# Reading an antibody interface with SRP19

The target is signal recognition particle 19 kDa protein (SRP19) from Methanococcoides burtonii.

Target sequence (residues unprefixed): MREKGKLVIWPANLDKSRSRKGGRIISRKSSLEAPLLRELTAAAEKLNLNPEVEADKKYPRTWWESSGRILVDNNEAKTMVARKIAKTIKEARGG

Starting Fv (heavy chain H:, light chain L:, each numbered sequentially): VH: QITLKESGPTLVKPTQTLTLTCTFSGFSLSDSGVIVSWIRQPPGKALEWLALIDNSDDKRNNPSLKSRLTVTKDTSKNQVVLTMTNMDPVDTATYYCARDGDGAGFLYWGQGTLVTVSS VL: DIQMTQSPSSLSTSVGDRVTITCRASQGILSYFAWYQQKPGKAPKLLIYEVSNLQSGVASRFSGSGSGTDFTFTISSLQPEDVATYFCQQGVSNPITFGQGTKLEIK

A model of the two together, with the target as the first chain:
């Protein structure tokens, strides 16, 4: 999903507990337990993706929850960006 | 067991359009996290990444080749197709399709197909 | 584009010797870095991913290290079957780029 020419990344996109229909776009092996918006933001900053944080946005399939999202630079395929964000979070969590 | 195989013409004349097909098994392009890339290697030279397509139908091309490249997919046939326009003798190379592993790097490669561009 | 420069471009040494190949990136690439082996007429084989992780099925004499812009590939004790070209790859940004390669031969 894209907005204003940027890639939209949701915590659900990296969440090991979610199915593909539930929003996960990377493999379960590459995914994280309970990814947090602040973790996505910090990872995107480290990757120089110029994140914009939208804390009150709700993922469409789970509209009753407010997870927030980030908007990042659109220089690479979304799946590759999501994988890098997840890997960077794993490294920040201590591997 | 994941496999990929390139197919298409092995001889192309200058200015013609090259179409290569990557046929794969052991995964689907609809699977989460799947990225398939095209990579070429001129004889005796370094590898050059050309293009990719991911499970979300996101497509990226190497900017050095501008708009010469088109990548498409046919998920029902387990195929990814590369089209490269206006071929030139400098485009003579072995063309590979490859899939990323879950970590960094290209873990799965086809055997490659040599494409010669000559009049 | 991120340029990957390997050193040396070729190396000839003896079975049992320690082999070291270096790769320098033109800018920082974090951990999005891999090493490959390629034998003539064959597709590349991934040896090491994410700087230092040995790919499954790859011999333990191969290792990788480094950070930032400077990365090192090591064969602790060269074996006859290790004759090949070795090259590095960054995946931090598009276009994905590869080093020019290091040809390894046995004296």
């Amino acid at each position: 999903m894209r907005e204003k020419g940027k890639l939209v990344i949701w915590p659900a996109n990296l969440d090991k507990s979610r199915s593909r229909k539930g929003g996960r776009i990377i493999s379960r092996k590459s995914s994280l337990e309970a990814p947090l918006l602040r973790e996505l933001t910090a990872a995107a900053e480290k990757l120089n993706l110029n994140p914009e944080v939208e804390a009150d946005k709700k993922y469409p399939r789970t509209w009753w929850e407010s997870s927030g999202r980030i908007l990042v630079d659109n220089n690479e395929a979304k799946t590759m960006v999501a994988r890098k964000i997840a890997k960077t979070i794993k490294e920040a969590r201590g591997g | 067991q994941i496999t990929l195989k390139e197919s298409g013409p092995t001889l192309v004349k200058p200015t013609q359009t090259l179409t290569l097909t990557c046929t794969f098994s052991g995964f689907s392009l609809s699977d989460s996290g799947v990225i398939v890339s095209w990579i070429r290697q001129p004889p005796g030279k370094a590898l050059e990444w050309l293009a990719l397509i991911d499970n979300s139908d996101d497509k990226r091309n190497n900017p050095s080749l501008k708009s010469r490249l088109t990548v498409t997919k046919d998920t029902s046939k387990n195929q990814v197709v590369l089209t490269m326009t206006n071929m030139d003798p400098v485009d003579t190379a072995t063309y590979y399709c490859a899939r990323d592993g879950d970590g960094a790097g290209f873990l799965y490669w086809g055997q490659g197909t040599l494409v010669t561009v000559s009049s | 584009d991120i340029q990957m420069t390997q050193s040396p471009s070729s190396l000839s040494t003896s079975v049992g010797d320690r082999v070291t190949i270096t790769c320098r990136a033109s800018q920082g690439i974090l951990s999005y870095f891999a090493w490959y082996q390629q034998k003539p007429g064959k597709a590349p084989k991934l040896l090491i991913y994410e700087v230092s992780n040995l790919q499954s099925g790859v011999a333990s004499r191969f290792s990788g290290s480094g950070s930032g812009t400077d990365f090192t590939f090591t064969i602790s004790s060269l074996q006859p079957e290790d004759v090949a070209t070795y090259f590095c790859q960054q995946g931090v940004s598009n276009p994905i780029t590869f080093g020019q390669g290091t040809k390894l031969e046995i004296k």

All structures and binding outcomes here are computed predictions, untested by experiment.

## Around Ile25 and Lys84

Problem: What happens to the starting design with isoleucine in place of H:Ser32, glutamate in place of H:Ala104 and leucine in place of L:Asn94?

Solution: The mutant ranks better and becomes the reference, the design that later mutants build on and are compared with. H:Ile32 trades a hydrogen bond to the Arg24 backbone for broader packing, spanning Arg20 and Arg24 through Ile26. H:Glu104 gains a salt bridge to Lys29, and L:Leu94 settles against Glu76 and Met80, where asparagine makes little contact. Their separate contributions are unknown.

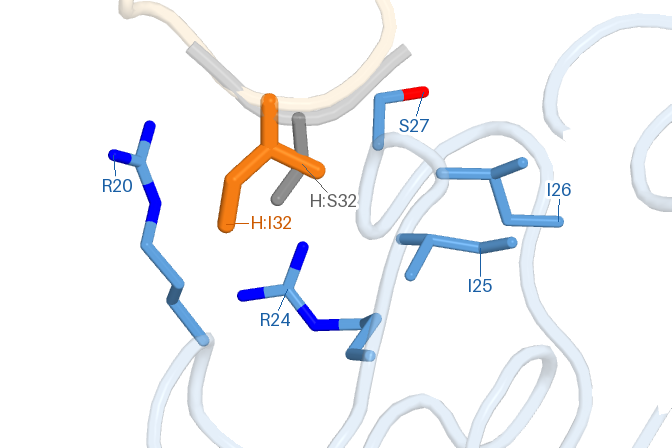
Isoleucine (orange) in place of H:Ser32 (gray), with target Arg20 and Arg24 through Ser27 in blue. Here and below, any dashes link polar atoms that lie close in one sampled model; the text goes by what most predictions agree on, which may be fewer bonds.

Problem: What about arginine in place of H:Ser56, phenylalanine in place of L:Tyr32 and leucine in place of L:Val92?

Solution: Predicted affinity is much higher, making this the reference. L:Phe32 loses tyrosine's hydrogen bonds but still lies against Leu47, Lys84 and Lys87, suggesting that the ring matters more than the hydroxyl. L:Leu92 retains a backbone bond to Lys84. H:Arg56 newly reaches Ile25, although near the like charge of Lys78. These contacts do not readily explain so large a gain.

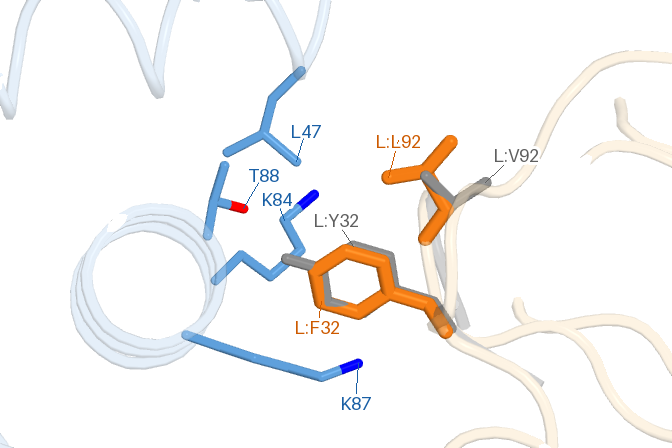
Phenylalanine in place of L:Tyr32 and leucine in place of L:Val92, with target Leu47, Lys84 and Lys87.

Problem: What does glutamine in place of H:Gly33 do?

Solution: It ranks slightly better and joins the reference. Glycine offers only a backbone bond to Arg83. Glutamine fits against Ile26, Ser27, Thr79 and Arg83 and hydrogen-bonds to the target's Ser27 and Ser30, plausibly filling a partly polar gap.

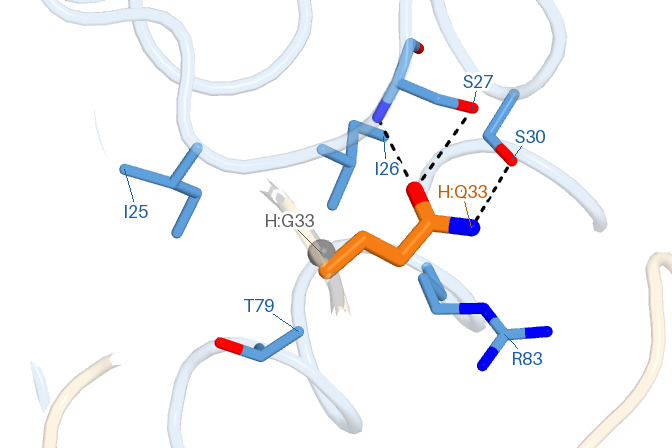
Glutamine in place of H:Gly33, with target Ile26, Ser27, Ser30 and Arg83.

Problem: How does glycine in place of H:Gln33 fare alongside aspartate in place of both H:Gly101 and L:Gly91?

Solution: This mutant ranks worse, so the reference stands. Glutamine's side-chain contacts vanish, H:Asp101 loses glycine's backbone bond to Arg83, and L:Asp91 only grazes Lys84. Neither new charge forms a salt bridge that might compensate.

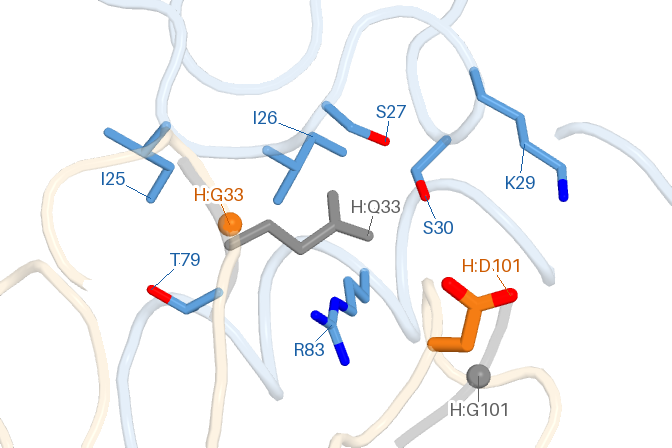
Glycine in place of H:Gln33 and aspartate in place of H:Gly101, with target Ser27, Lys29 and Arg83.

## Along the Lys78 to Glu91 helix and its preceding loop

Problem: Does methionine in place of L:Leu94 matter?

Solution: Predicted affinity is about unchanged, and leucine stays. Methionine also covers Glu76 and Met80, although the backbone bond to Glu76 goes. Either hydrophobic side chain seems to suit this spot.

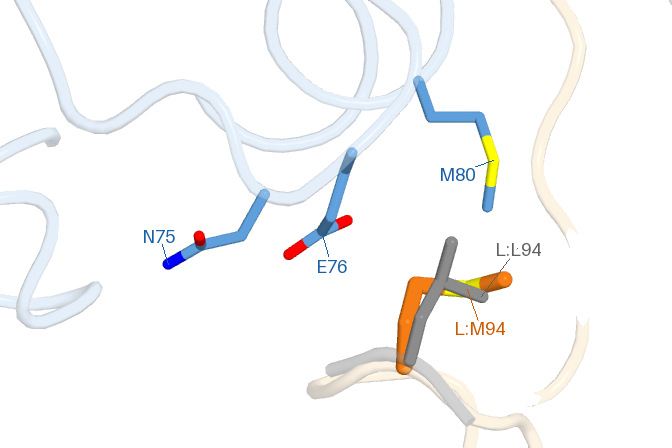
Methionine in place of L:Leu94, with target Glu76 and Met80.

Problem: What follows from aspartate in place of H:Ser30, methionine in place of H:Leu52 and glutamine in place of L:Phe32?

Solution: They are predicted to weaken binding greatly and are dropped. H:Asp30 keeps the backbone bond to Arg20, and H:Met52 touches Ala77 as well as Met80. L:Gln32, however, loses Leu47 and Lys87. The missing ring is the likeliest cause, though it is not tested alone.

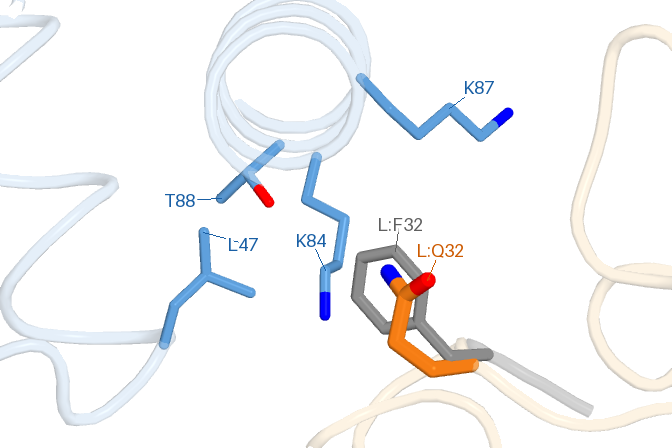
Glutamine in place of L:Phe32, with target Leu47, Lys84 and Lys87.

Problem: What of tryptophan in place of H:Asp58, glutamine in place of L:Glu50 and lysine in place of L:Ser93?

Solution: The mutant ranks far worse than the reference, and the antibody docks differently. H:Trp58 lies on Ala34, Leu36, Glu39 and Arg93, whereas aspartate meets Ala77 and the Lys78 backbone. L:Gln50 lacks the Lys87 salt bridge, and L:Lys93 finds no stable partner. Added bulk and altered charge may both disfavor the original fit.

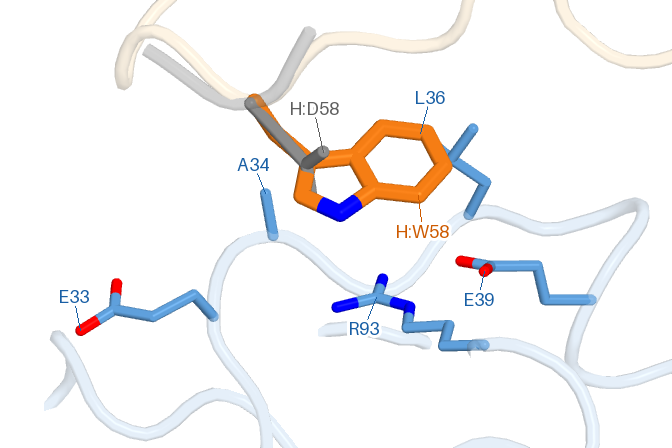
Tryptophan in place of H:Asp58, with the old binder overlaid on the new pose near target Ala34, Leu36, Glu39 and Arg93.

Problem: What results from aspartate in place of H:Gln33, valine in place of H:Ile35 and methionine in place of H:Arg56?

Solution: Predicted affinity is lower, and none is kept. H:Asp33 gains a salt bridge to Arg83, H:Val35 rests on Thr79 and Met80, and H:Met56 swaps a like-charge encounter for packing against Ile25, Lys78 and Thr79. These contacts do not explain the drop, though H:Ile32 and L:Leu94 both lose some packing.

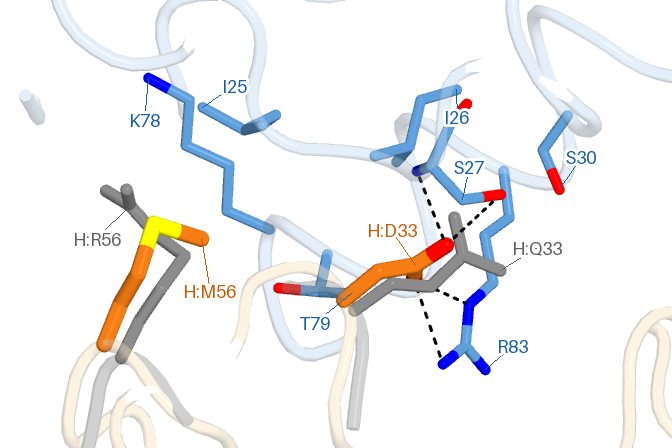
Aspartate in place of H:Gln33 and methionine in place of H:Arg56, with target Ile25, Ser27, Lys78 and Arg83.

Problem: Where does a mutant rank with lysine in place of H:Arg60, aspartate in place of L:Gly91 and isoleucine in place of L:Leu92?

Solution: It ranks about level with the reference, which stays. H:Lys60 gives up hydrogen bonds to Asn74 and Glu76 but rests on Asn75 and Glu76. L:Ile92 adds contact with Leu47, while L:Asp91 remains peripheral. Gains and losses may cancel.

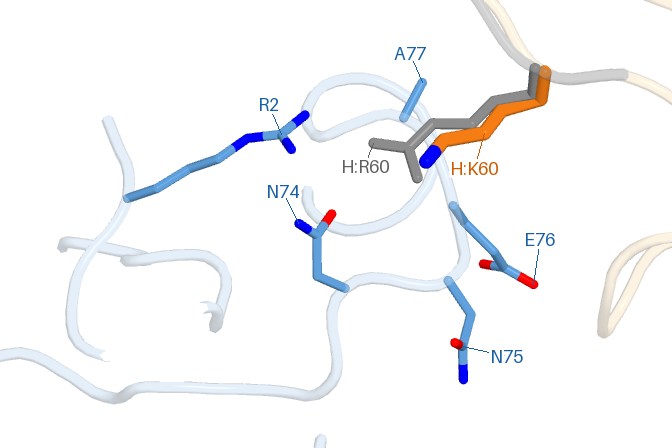
Lysine in place of H:Arg60, with target Arg2 and Asn74 through Ala77.

## Arg83 and the stretch from Arg20 to Ser30

Problem: What does glutamate in place of H:Asp100 change?

Solution: Predicted affinity holds roughly steady, and aspartate stays. Both acids form a salt bridge with Arg83, so this pairing appears to tolerate an extra carbon.

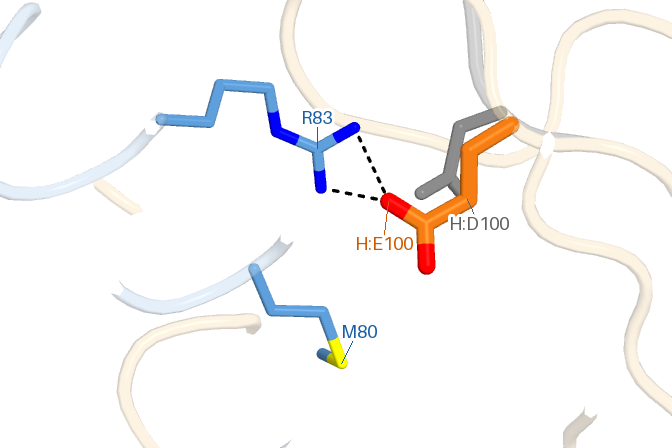
Glutamate in place of H:Asp100, with target Met80 and Arg83.

Problem: How do valine in place of H:Arg56, glutamate in place of H:Asp102 and phenylalanine in place of L:Leu30 fare?

Solution: Together they rank far worse and are discarded. H:Val56 only brushes Thr79. H:Glu102 hydrogen-bonds to the target's Ser27 and Ser30 but loses aspartate's Lys29 salt bridge and backbone bond to Arg83, perhaps a poor exchange. L:Phe30 reaches Leu47 as well as Lys46, apparently without compensating.

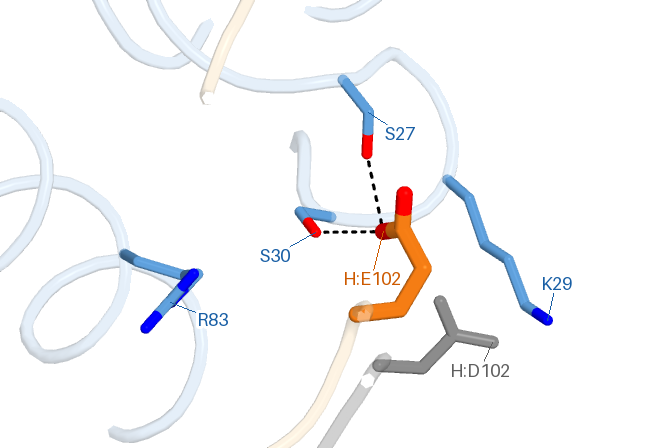
Glutamate in place of H:Asp102, with target Ser27, Lys29, Ser30 and Arg83.

Problem: What comes of aspartate in place of H:Gln33, alanine in place of H:Arg56 and asparagine in place of L:Leu94?

Solution: This combination is predicted to weaken binding sharply, so the reference stands. H:Asp33 again pairs with Arg83, while H:Ala56 has no lasting contact. L:Asn94 keeps Glu76 but loses Met80, consistent with that surface preferring a hydrophobic partner.

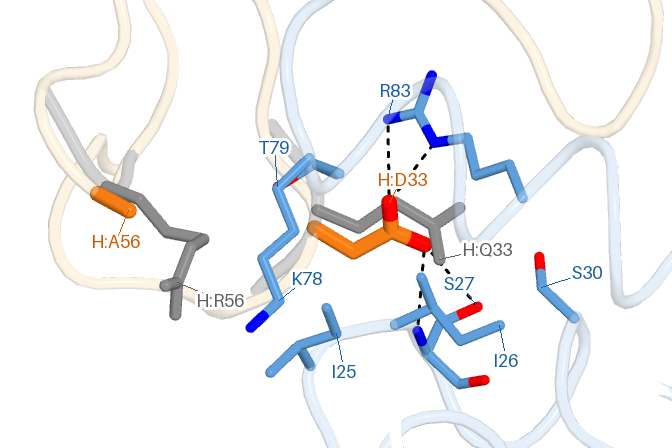
Aspartate in place of H:Gln33 and alanine in place of H:Arg56, with target Ser27, Lys78 and Arg83.

Problem: What if aspartate in place of H:Gln33 and alanine in place of H:Arg56 come instead with threonine in place of L:Val51?

Solution: The mutant ranks worse and is not kept. Neither L:Val51 nor L:Thr51 engages the target. The heavy-chain substitutions behave as before, and H:Ile32 loses Arg24, Ile26 and Ser27. The milder decline may reflect keeping L:Leu94.

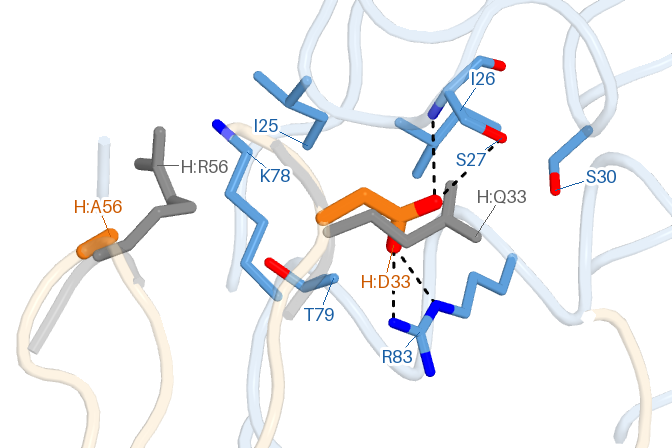
Aspartate in place of H:Gln33 and alanine in place of H:Arg56, with target Ile25, Ile26, Ser27 and Arg83.

Problem: And aspartate in place of H:Gln33 alone?

Solution: Predicted affinity is about the same, and glutamine stays. Aspartate loses Thr79 and the target's Ser30 but keeps the Ser27 hydrogen bonds and adds the Arg83 salt bridge. For the declines in the earlier H:Asp33 mutants, suspicion therefore falls on their shared loss of H:Arg56, although its contacts do not show why.

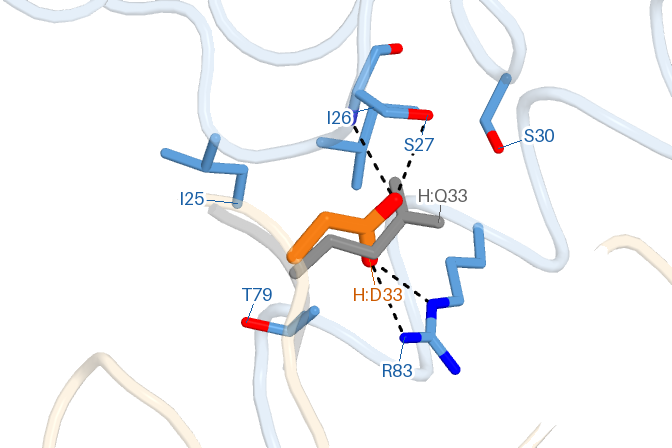
Aspartate in place of H:Gln33, with target Ser27, Ser30, Thr79 and Arg83.

Problem: What about tyrosine in place of H:Ser30, tryptophan in place of H:Asp31 and aspartate in place of H:Asn55?

Solution: This mutant ranks slightly worse. H:Asp55 gains a salt bridge to Arg20, but H:Tyr30 merely retains a backbone bond to that residue and H:Trp31 hardly reaches it. H:Gln33 loses packing and a hydrogen bond with Ser27, which may outweigh the new bridge.

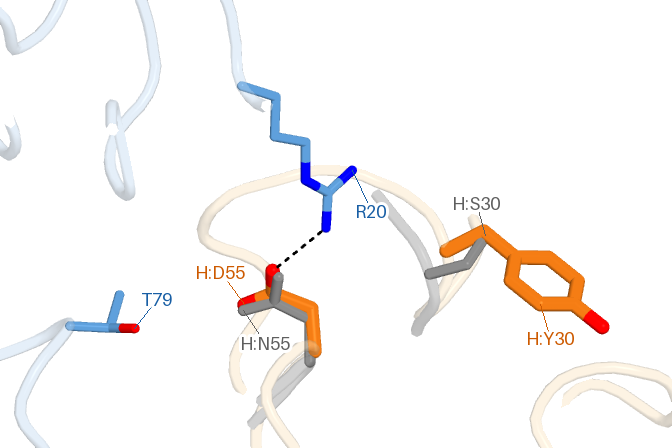
Aspartate in place of H:Asn55 and tyrosine in place of H:Ser30, with target Arg20 and Thr79.

## The whole interface

The best design is the third mutant, carrying H:Ile32, H:Gln33, H:Arg56, H:Glu104, L:Phe32, L:Leu92 and L:Leu94. It ranks far better than the start, with a confidently predicted interface.

Its sequence: VH: QITLKESGPTLVKPTQTLTLTCTFSGFSLSDIQVIVSWIRQPPGKALEWLALIDNRDDKRNNPSLKSRLTVTKDTSKNQVVLTMTNMDPVDTATYYCARDGDGEGFLYWGQGTLVTVSS VL: DIQMTQSPSSLSTSVGDRVTITCRASQGILSFFAWYQQKPGKAPKLLIYEVSNLQSGVASRFSGSGSGTDFTFTISSLQPEDVATYFCQQGLSLPITFGQGTKLEIK

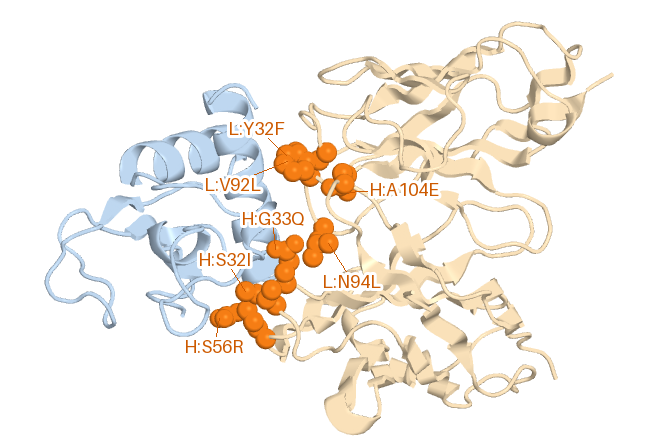
The final complex, with the target pale blue, the binder pale orange and the substituted side chains as orange spheres.

The predictions favor an aromatic ring at L:32 against Leu47, Lys84 and Lys87, leucine or methionine at L:94 over Met80, and isoleucine at H:32 along Arg24 through Ser27. At H:33, glutamine or aspartate supplies hydrogen bonds to Ser27. Acids complement this basic surface: aspartate or glutamate at H:100 for Arg83, H:Asp102 for Lys29 and L:Glu50 for Lys87. Arginine appears preferred at H:56 despite neighboring Lys78.

The predictions disfavor mutants with polar amides at L:32 or L:94, an uncharged residue at H:56, or bulk at H:58 combined with loss of the L:50 acid. These warnings come from combined substitutions, so the blame on any one position remains an inference.